Tuning a nanobody against a polyketide cyclase

The target, a polyketide cyclase from Micromonosporaceae: MTTVDVTVLIDRPIEEVYGFVTDLRNEPKWWLGVSRAERLAGDGGVGTRYTLEAKLLGLSVPTDIEVTEADPPHRLTIVAGGKMPYVCRYAFQPGAKGTELSVTAEIESKFPWRYLGPVLTLVMRHHLRRLNRILAN

The starting binder, a 118-residue nanobody: QVQLVESGGGLVQAGGSLRLSCVVSGSVSSTYDTGWYRQAPGKQRELVAAITREGRTSYVDSVKGRFTISKDNAKKTVYLQMNSLKPEDTADYFCNLIYRNGRIERVWGQGTQVTVSS

Folding the sequences together gives this model.
Amino acid sequence: MTTVDVTVLIDRPIEEVYGFVTDLRNEPKWWLGVSRAERLAGDGGVGTRYTLEAKLLGLSVPTDIEVTEADPPHRLTIVAGGKMPYVCRYAFQPGAKGTELSVTAEIESKFPWRYLGPVLTLVMRHHLRRLNRILAN
Amino acid sequence: QVQLVESGGGLVQAGGSLRLSCVVSGSVSSTYDTGWYRQAPGKQRELVAAITREGRTSYVDSVKGRFTISKDNAKKTVYLQMNSLKPEDTADYFCNLIYRNGRIERVWGQGTQVTVSS
């Protein structure tokens, strides 16, 4: 099990940040390793299902995702299955001049590499900073 | 090693209530997310309600205000209180561990049938 926990400040109002980030069809716009995202069912609330085609550490895998918690504009939890299952929890709070976004991912991996956590944390941080640039402009 | 046993289903008239129970057994910590799912004949299994390890609850719109998910960590039991039942709620109901101890758990029991007569 590997845990990734990153917090970023995004210079936009909470409702805008929540709406963009939690609509996973937007993932290709800010996540460099995601080439395709499709909503299979639901409207973004609990029970919503997506399929994403994502690249993680050089692997391109289709991933089915289910939303298991939704409390707009503050929280969303997604559960991904497949070859590298994960739970990702998003938390949004008003910050000094925008939105404080915290992302916690818990990733089930049978790969016993001790640097996997630090690498995934750096990757997450990179994409969250990219997200801020996209939304703030 | 983890087993889930659902109970409490049955036949009930529209407007009635049922309480479903899901007993979680095996090597399970008290820090887990779980959910209730349902499957009507000819349909895919769908999430109905979920509860996080911290106790936060979420519901699909079709049951919000009528159903309440809860858990008793001491008894390792997850409940679904179903009020104001409608014929559309007729389905097999299943519980599932969504996450525990760094593991995404998709273990299902045999389910419990809920039939709501009009």
């Amino acid at each position: 099990m590997t845990t990734v926990d990153v917090t970023v400040l995004i210079d936009r109002p909470i409702e805008e940040v929540y709406g963009f980030v939690t609509d996973l069809r937007n993932e290709p716009k800010w996540w460099l390793g995601v080439s395709r995202a499709e909503r299979l069912a639901g409207d973004g609330g609990v029970g919503t299902r997506y399929t994403l085609e994502a690249k993680l550490l050089g692997l391109s895998v289709p991933t089915d995702i289910e939303v298991t918690e939704a409390d707009p504009p503050h929280r969303l939890t997604i559960v991904a299955g497949g070859k590298m299952p994960y739970v990702c929890r998003y938390a949004f709070q008003p910050g000094a001049k925008g939105t404080e976004l915290s992302v916690t991912a818990e990733i089930e991996s049978k790969f016993p590499w001790r640097y996997l956590g630090p690498v995934l944390t750096l990757v997450m941080r990179h994409h969250l900073r990219r997200l801020n640039r996209i939304l703030a402009n | 090693q983890v087993q889930l046993v659902e109970s409490g289903g049955g036949l009930v008239q529209a407007g009635g209530s049922l309480r479903l129970s899901c007993v979680v057994s095996g090597s399970v910590s008290s820090t887990y997310d779980t959910g209730w799912y349902r499957q009507a004949p000819g349909k895919q299994r769908e999430l109905v309600a979920a509860i996080t390890r911290e106790g936060r609850t979420s519901y699909v719109d079709s049951v919000k205000g009528r159903f309440t998910i809860s858990k008793d960590n001491a008894k390792k039991t997850v409940y679904l209180q179903m009020n104001s039942l409608k014929p559309e709620d007729t389905a097999d109901y299943f519980c599932n561990l969504i996450y525990r101890n760094g593991r995404i758990e998709r273990v299902w029991g045999q389910g419990t049938q809920v039939t709501v007569s009009s």

The site is a stretch of the target's strands and neighbouring loops, where charged residues such as E66, E69, R75, R89 and E106 mix with hydrophobic ones such as V46, V79, P85 and V87. All three of the nanobody's CDR loops reach it, as does part of the framework. Residues are numbered sequentially along each chain, not by an antibody scheme.

All structures and binding changes here are computed, not measured. Each variant is compared with the parent sequence, meaning the best design up to that point.

1. Is it true that T34→A would leave binding to the target unaffected? Prediction: No, binding would drop. This CDR1 position makes no stable contact with the target as either threonine or alanine. Elsewhere, the binder's A50 loses touch with target T68, so the effect may be indirect, perhaps through the way the loops sit.

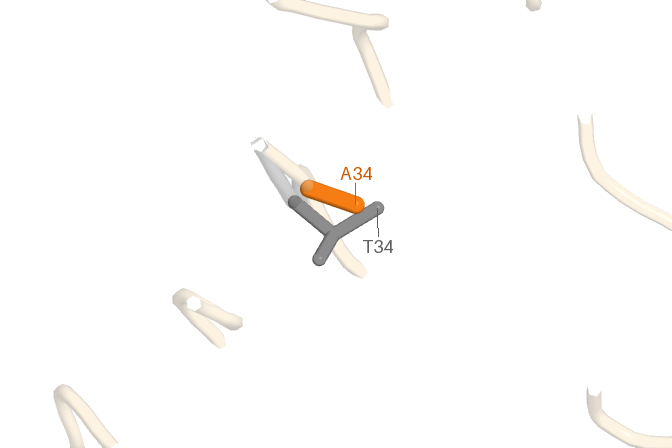
T34→A, with no target residue near enough to draw; in the close-ups the old side chain is gray, the new one orange and target residues blue. Each close-up shows one of several predicted models, with close polar atoms joined by dashes; the text follows the consensus of the predictions, so the two can differ.

2. Is it correct to say that the R100→I variant outperforms the parent sequence in binding the target? Prediction: Correct, it does better. The CDR3 arginine has no lasting partner, while isoleucine just grazes the target's M1 and E106. So light a contact may not be the whole explanation, and shedding a flexible, unpaired charge could also help. R100→I joins the parent sequence.

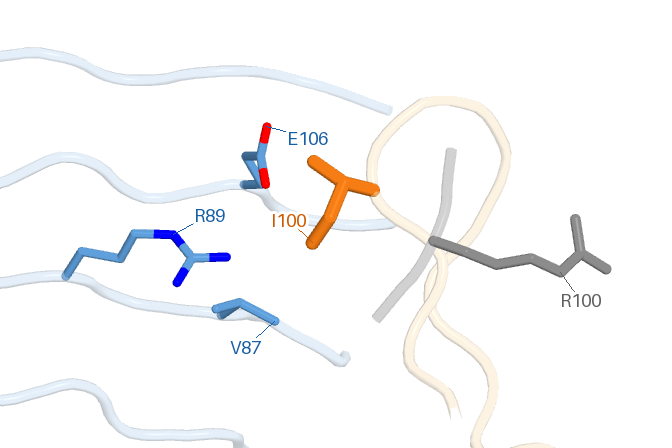
R100→I beside target residues V87, R89 and E106.

3. How is the thermodynamic favourability of binding affected by R106→Y? Prediction: It goes down. The binder's R106, in CDR3, forms a salt bridge with target E66. Tyrosine gives that up and rests against target V79, while framework L47 picks up a contact with E66. The new packing apparently cannot repay the loss of the charge pair.

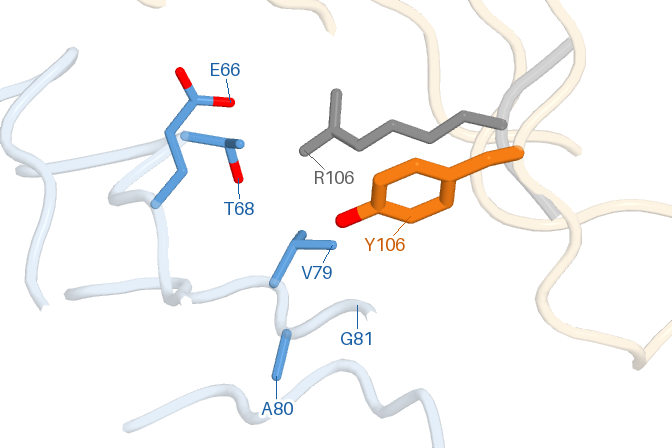
R106→Y with target residues E66, T68 and V79.

4. Does R106→E leave binding unchanged? Prediction: No, binding goes down sharply. The mutation puts a negative charge where arginine pairs with the target's negative E66. Repulsion is a plausible cause, but the variant has no reliably modelled pose from which to read contacts.

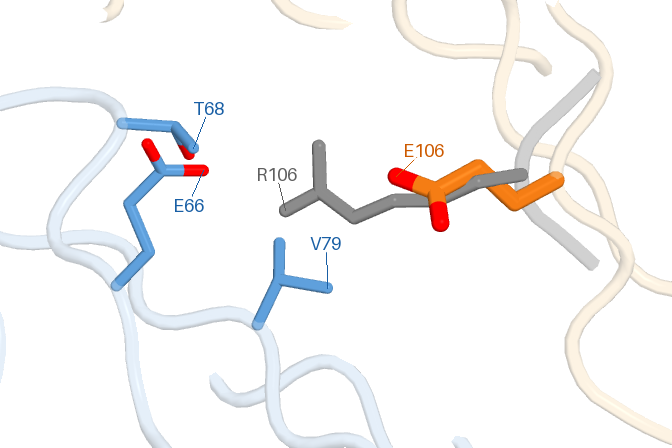
R106→E laid onto the earlier design's pose, with target E66, T68 and V79.

5. After D33→E, does the binder bind the target more or less avidly? Prediction: Far less avidly, it seems. D33 in CDR1 makes a salt bridge with target R89. Glutamate keeps the charge and adds just one methylene, yet the model cannot place this variant with confidence. That suggests the position is sensitive to length as well as chemistry.

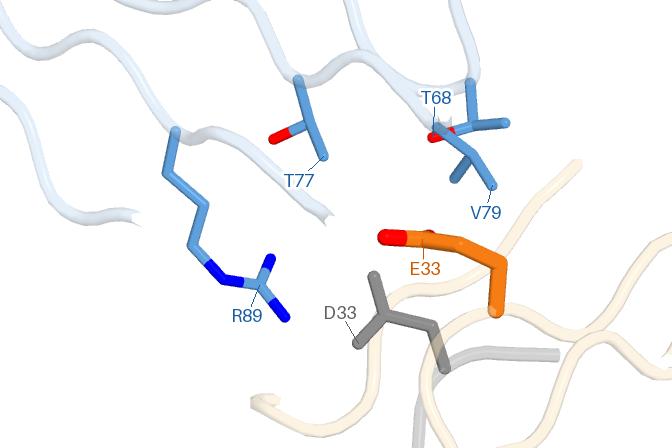
D33→E with target residues T68, T77, V79 and R89.

6. How does D33→F change affinity for the target? Prediction: Probably lowers it greatly. Phenylalanine replaces the small acid with a bulky neutral ring that cannot form the salt bridge to target R89. Again no dependable pose emerges, so lost charge and crowding both remain possible causes.

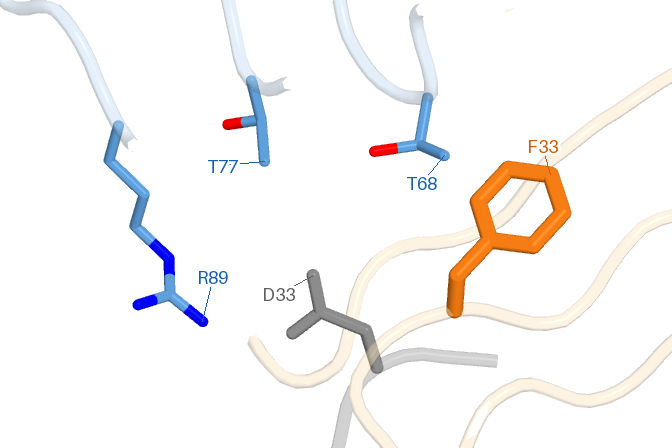
D33→F with target residues T68, T77 and R89.

7. Is it true that R56→E would leave binding to the target unaffected? Prediction: No, binding would drop steeply. R56 in CDR2 bridges to target E69 while lying against the like-charged target R75. On paper a glutamate could pair with R75, but it would also face E69, and the model finds no convincing arrangement. The pairing with E69 seems to matter more than relief from R75.

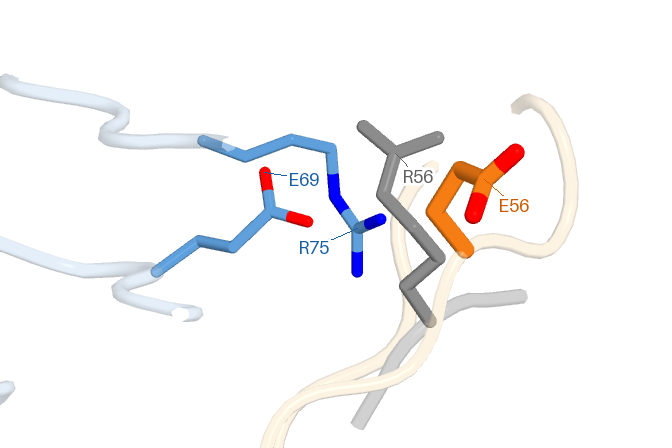
R56→E with target residues E69 and R75.

8. Is it correct to say that the S58→L variant outperforms the parent sequence in binding the target? Prediction: Incorrect, it underperforms by a wide margin. The small CDR2 serine sits against target V46, which might seem a natural partner for leucine. The variant's pose is too uncertain to interpret, though a shortage of room is a reasonable guess.

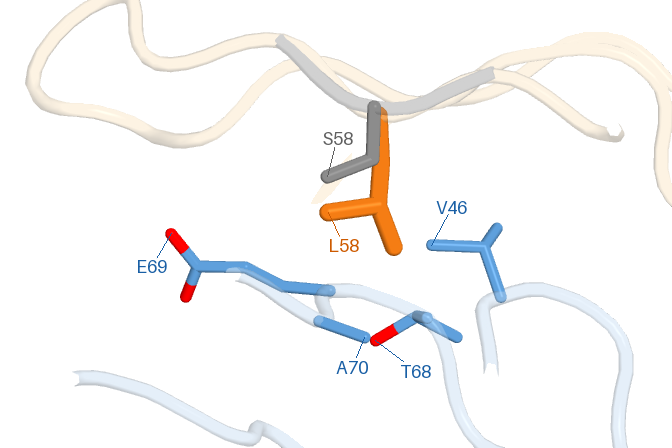
S58→L laid onto the earlier design's pose, with target V46, T68, E69 and A70.

9. How is the thermodynamic favourability of binding affected by R103→F? Prediction: It goes down a long way. In the parent sequence, R103 of CDR3 forms a salt bridge with E108 in a target loop. Phenylalanine still touches E108 but offers no charge to complement it. Simply covering this acid appears to be a poor substitute.

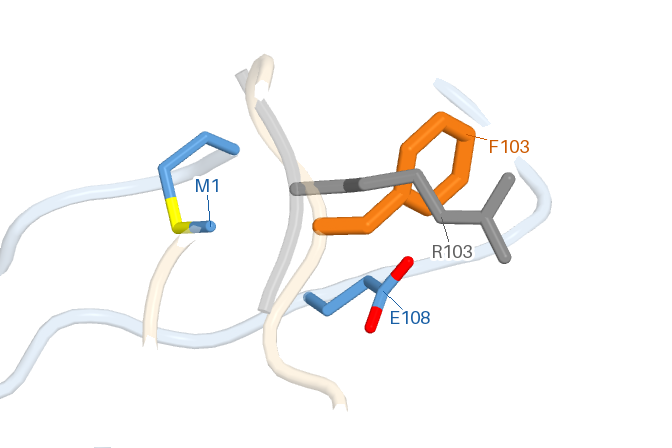
R103→F with target residues M1 and E108.

10. Does R56→L leave binding unchanged? Prediction: No, binding falls substantially. Leucine lies against target E69 and R75, removing both the salt bridge and the like-charge encounter. The binder's S58 gains a hydrogen bond to the backbone of target A70, while its V60 loses contact with target V46. As with glutamate, the likely cost is the missing positive partner for E69.

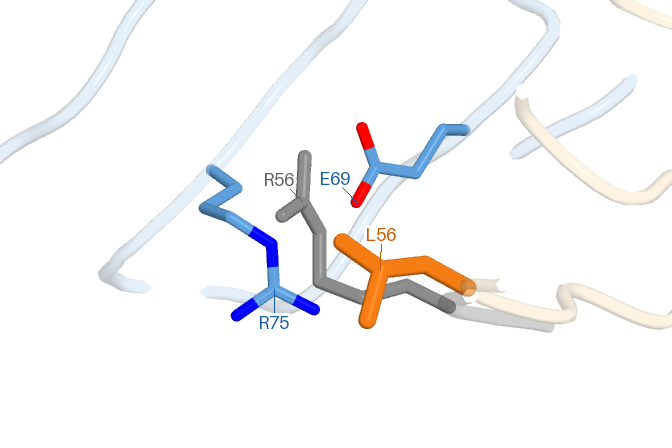
R56→L with target residues E69 and R75.

11. After I104→F, does the binder bind the target more or less avidly? Prediction: Less avidly, it seems. I104 in CDR3 nestles against target M1, P85, Y86 and I107, and has a backbone hydrogen bond to E108. Phenylalanine keeps much of the packing, trading I107 for V87, but the hydrogen bond disappears. So do the bridge from binder R103 to E108 and the contact of binder L47 with target V46. The ring is suitably hydrophobic, but its shape probably unsettles the loop.

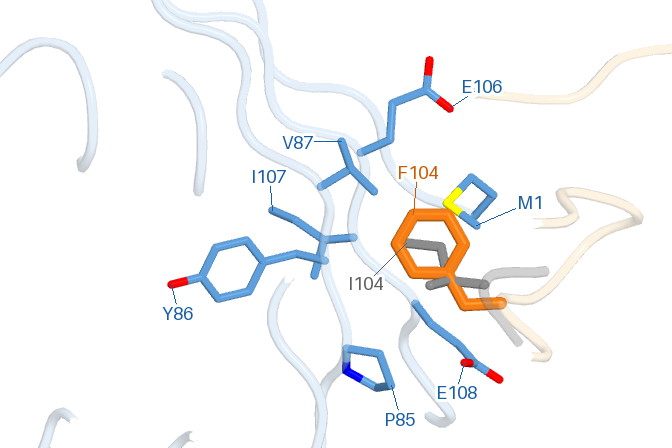
I104→F with target residues including M1, P85, Y86, V87 and E108.

12. How does T34→A change affinity for the target when the parent sequence carries I100? Prediction: Probably raises it. Position 34 still does not engage the target, but the binder's S58 gains a hydrogen bond to the backbone of target A70. The same mutation did worse in the starting design, so its effect may depend on the background, or may partly reflect variation in the modelling. The contacts do not settle which. T34→A is carried forward alongside R100→I.

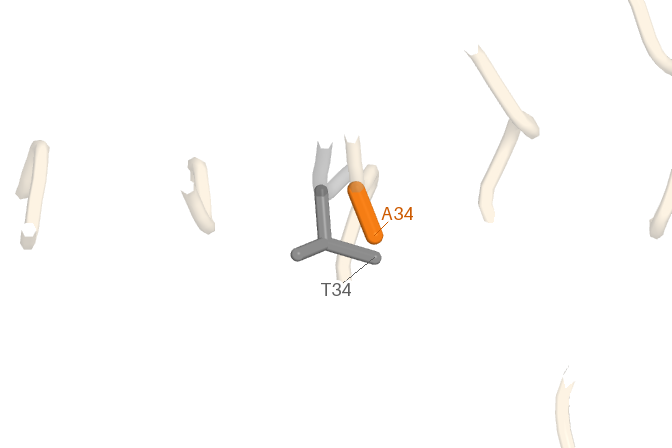
T34→A, with no target residue close enough to be drawn.

13. Is it true that V28→I would leave binding to the target unaffected? Prediction: Yes, essentially unaffected. Neither side chain at this CDR1 position holds a contact with the target, so the extra carbon has little to gain or disturb. The parent sequence keeps V28.

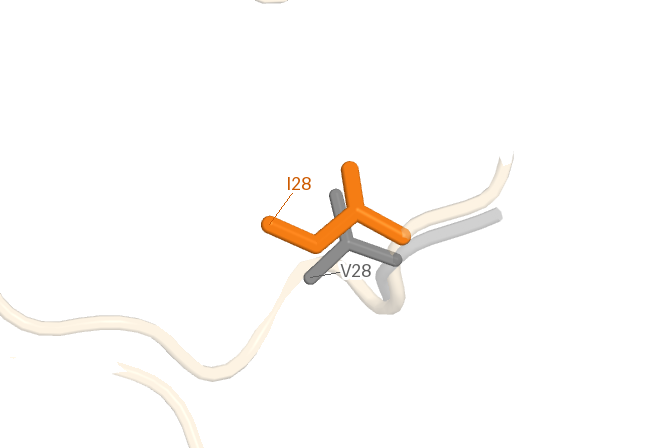
V28→I, with no target residue within drawing range.

14. Is it correct to say that the D33→I variant outperforms the parent sequence in binding the target? Prediction: Incorrect, it falls far short. Isoleucine leans on target T68 and abandons the salt bridge to R89. Together with the glutamate and phenylalanine variants, this points to a need for both the charge and the short reach of aspartate.

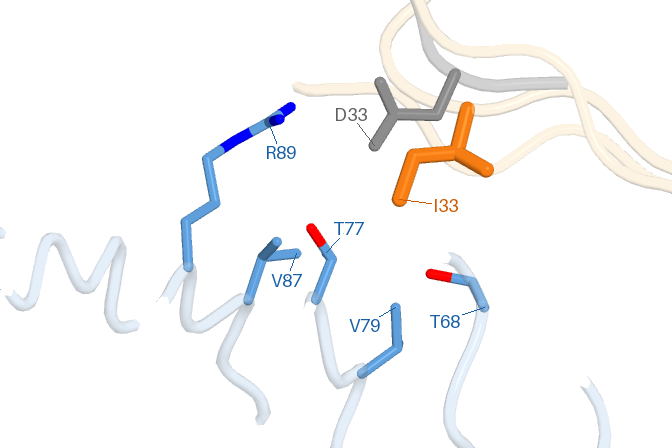
D33→I with target residues including T68, V79 and R89.

15. How is the thermodynamic favourability of binding affected by E105→Y? Prediction: It is about the same. Although it lies between I104 and R106 in CDR3, this residue has no steady partner on the target as glutamate or as tyrosine. That may be why such a large change in chemistry passes unnoticed. E105 stays.

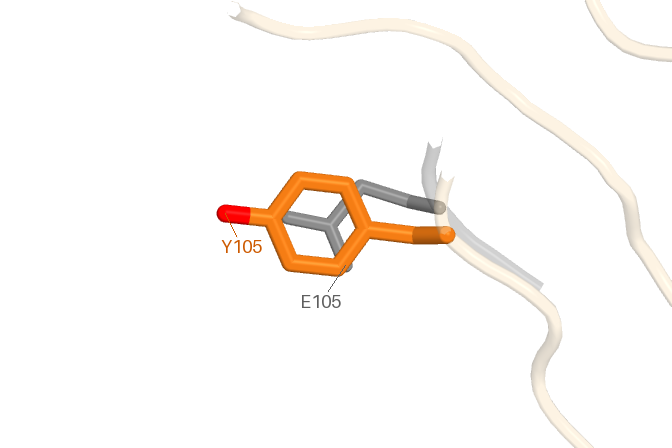
E105→Y, with no target residue near enough to show.

16. Does I104→R leave binding unchanged? Prediction: No, binding goes down heavily. Arginine leaves target M1, Y86 and V87, loses the backbone hydrogen bond to E108, and settles by V79, G81 and P85 as the whole pose shifts. The binder's A50 gains contact with target T68, but its T52, S58 and R103 lose their links to E69, A70 and E108, respectively. A long, charged side chain seems ill suited to the largely hydrophobic patch that isoleucine occupies.

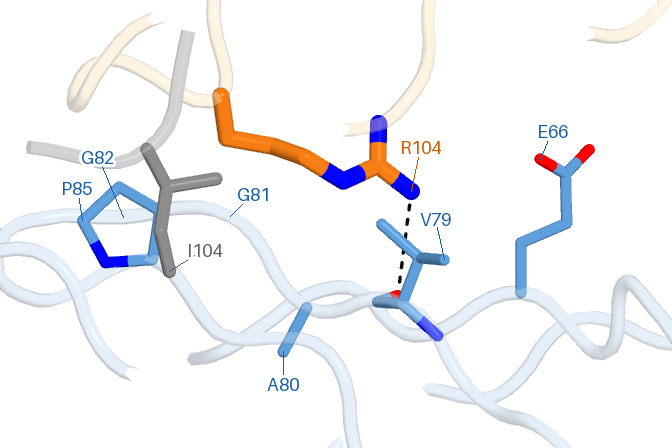
I104→R with the old binder laid onto the new pose, showing target residues including V79, G81 and P85.

17. After S58→Y, does the binder bind the target more or less avidly? Prediction: Much less avidly, it seems. Tyrosine spreads across target V46, E69, A70 and D71 and hydrogen bonds to E69. However, serine's bond to the A70 backbone is gone, as is the backbone bond from binder I104 to target E108. Since leucine also fares badly, bulk here may prevent the rest of the interface from seating properly.

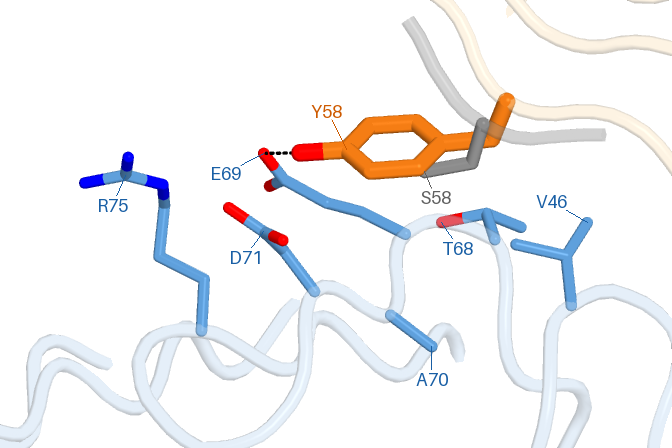
S58→Y with target residues including V46, E69, A70 and D71.

18. How does R106→T change affinity for the target? Prediction: Probably lowers it a great deal. Short, neutral threonine loses the salt bridge to target E66 and finds no replacement. The binder's A50 gains contact with target T68, but the hydrogen bonds from its S58 and I104 to the target's A70 and E108 are lost. Every replacement tried at this position removes the positive charge, which is the likely common cause.

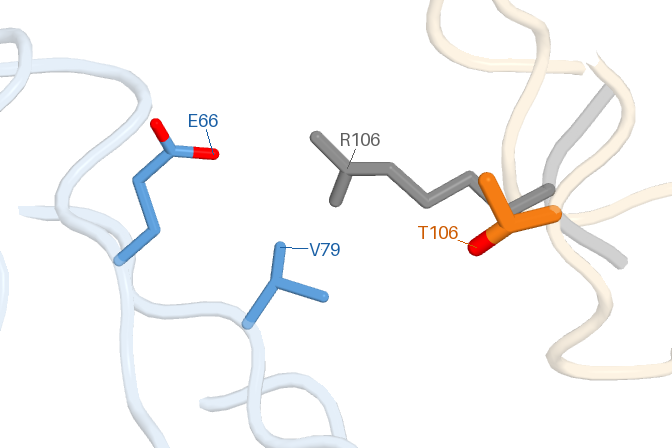
R106→T with target residues E66 and V79.

The best design overall carries T34→A/R100→I: QVQLVESGGGLVQAGGSLRLSCVVSGSVSSTYDAGWYRQAPGKQRELVAAITREGRTSYVDSVKGRFTISKDNAKKTVYLQMNSLKPEDTADYFCNLIYINGRIERVWGQGTQVTVSS

Its predicted binding is far better than that of the starting design, and its interface is modelled with confidence.

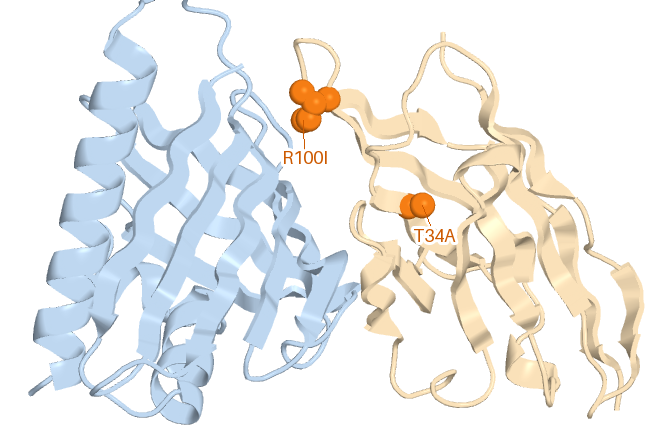
The final complex, with the target in pale blue, the binder in pale orange and the side chains that differ from the start as orange spheres.

So what does this target want from a binder? The predictions favor well-placed complementary charges: aspartate at binder position 33 for target R89, and arginines at 56 and 106 for target E69 and E66. Arginine is also preferred over phenylalanine at 103, although in the final model it lies against target E108 without a salt bridge. The binder's R53 pairs with target E106, and framework Y37 and Q44 hydrogen bond to target E66 and R49, but these positions were not varied.

Around those charges, the predictions favor a close fit: isoleucine at 104 against target M1, P85, Y86 and V87, isoleucine at 100 against target M1 and E106, and a small serine at 58 beside target V46 and A70. Alanine at 34 is favored only with I100 present, while 28 and 105 tolerate the mutations tried. The changes to avoid are removing or reversing the paired charges, lengthening D33, adding bulk at 58, and putting a ring or a charge at 104.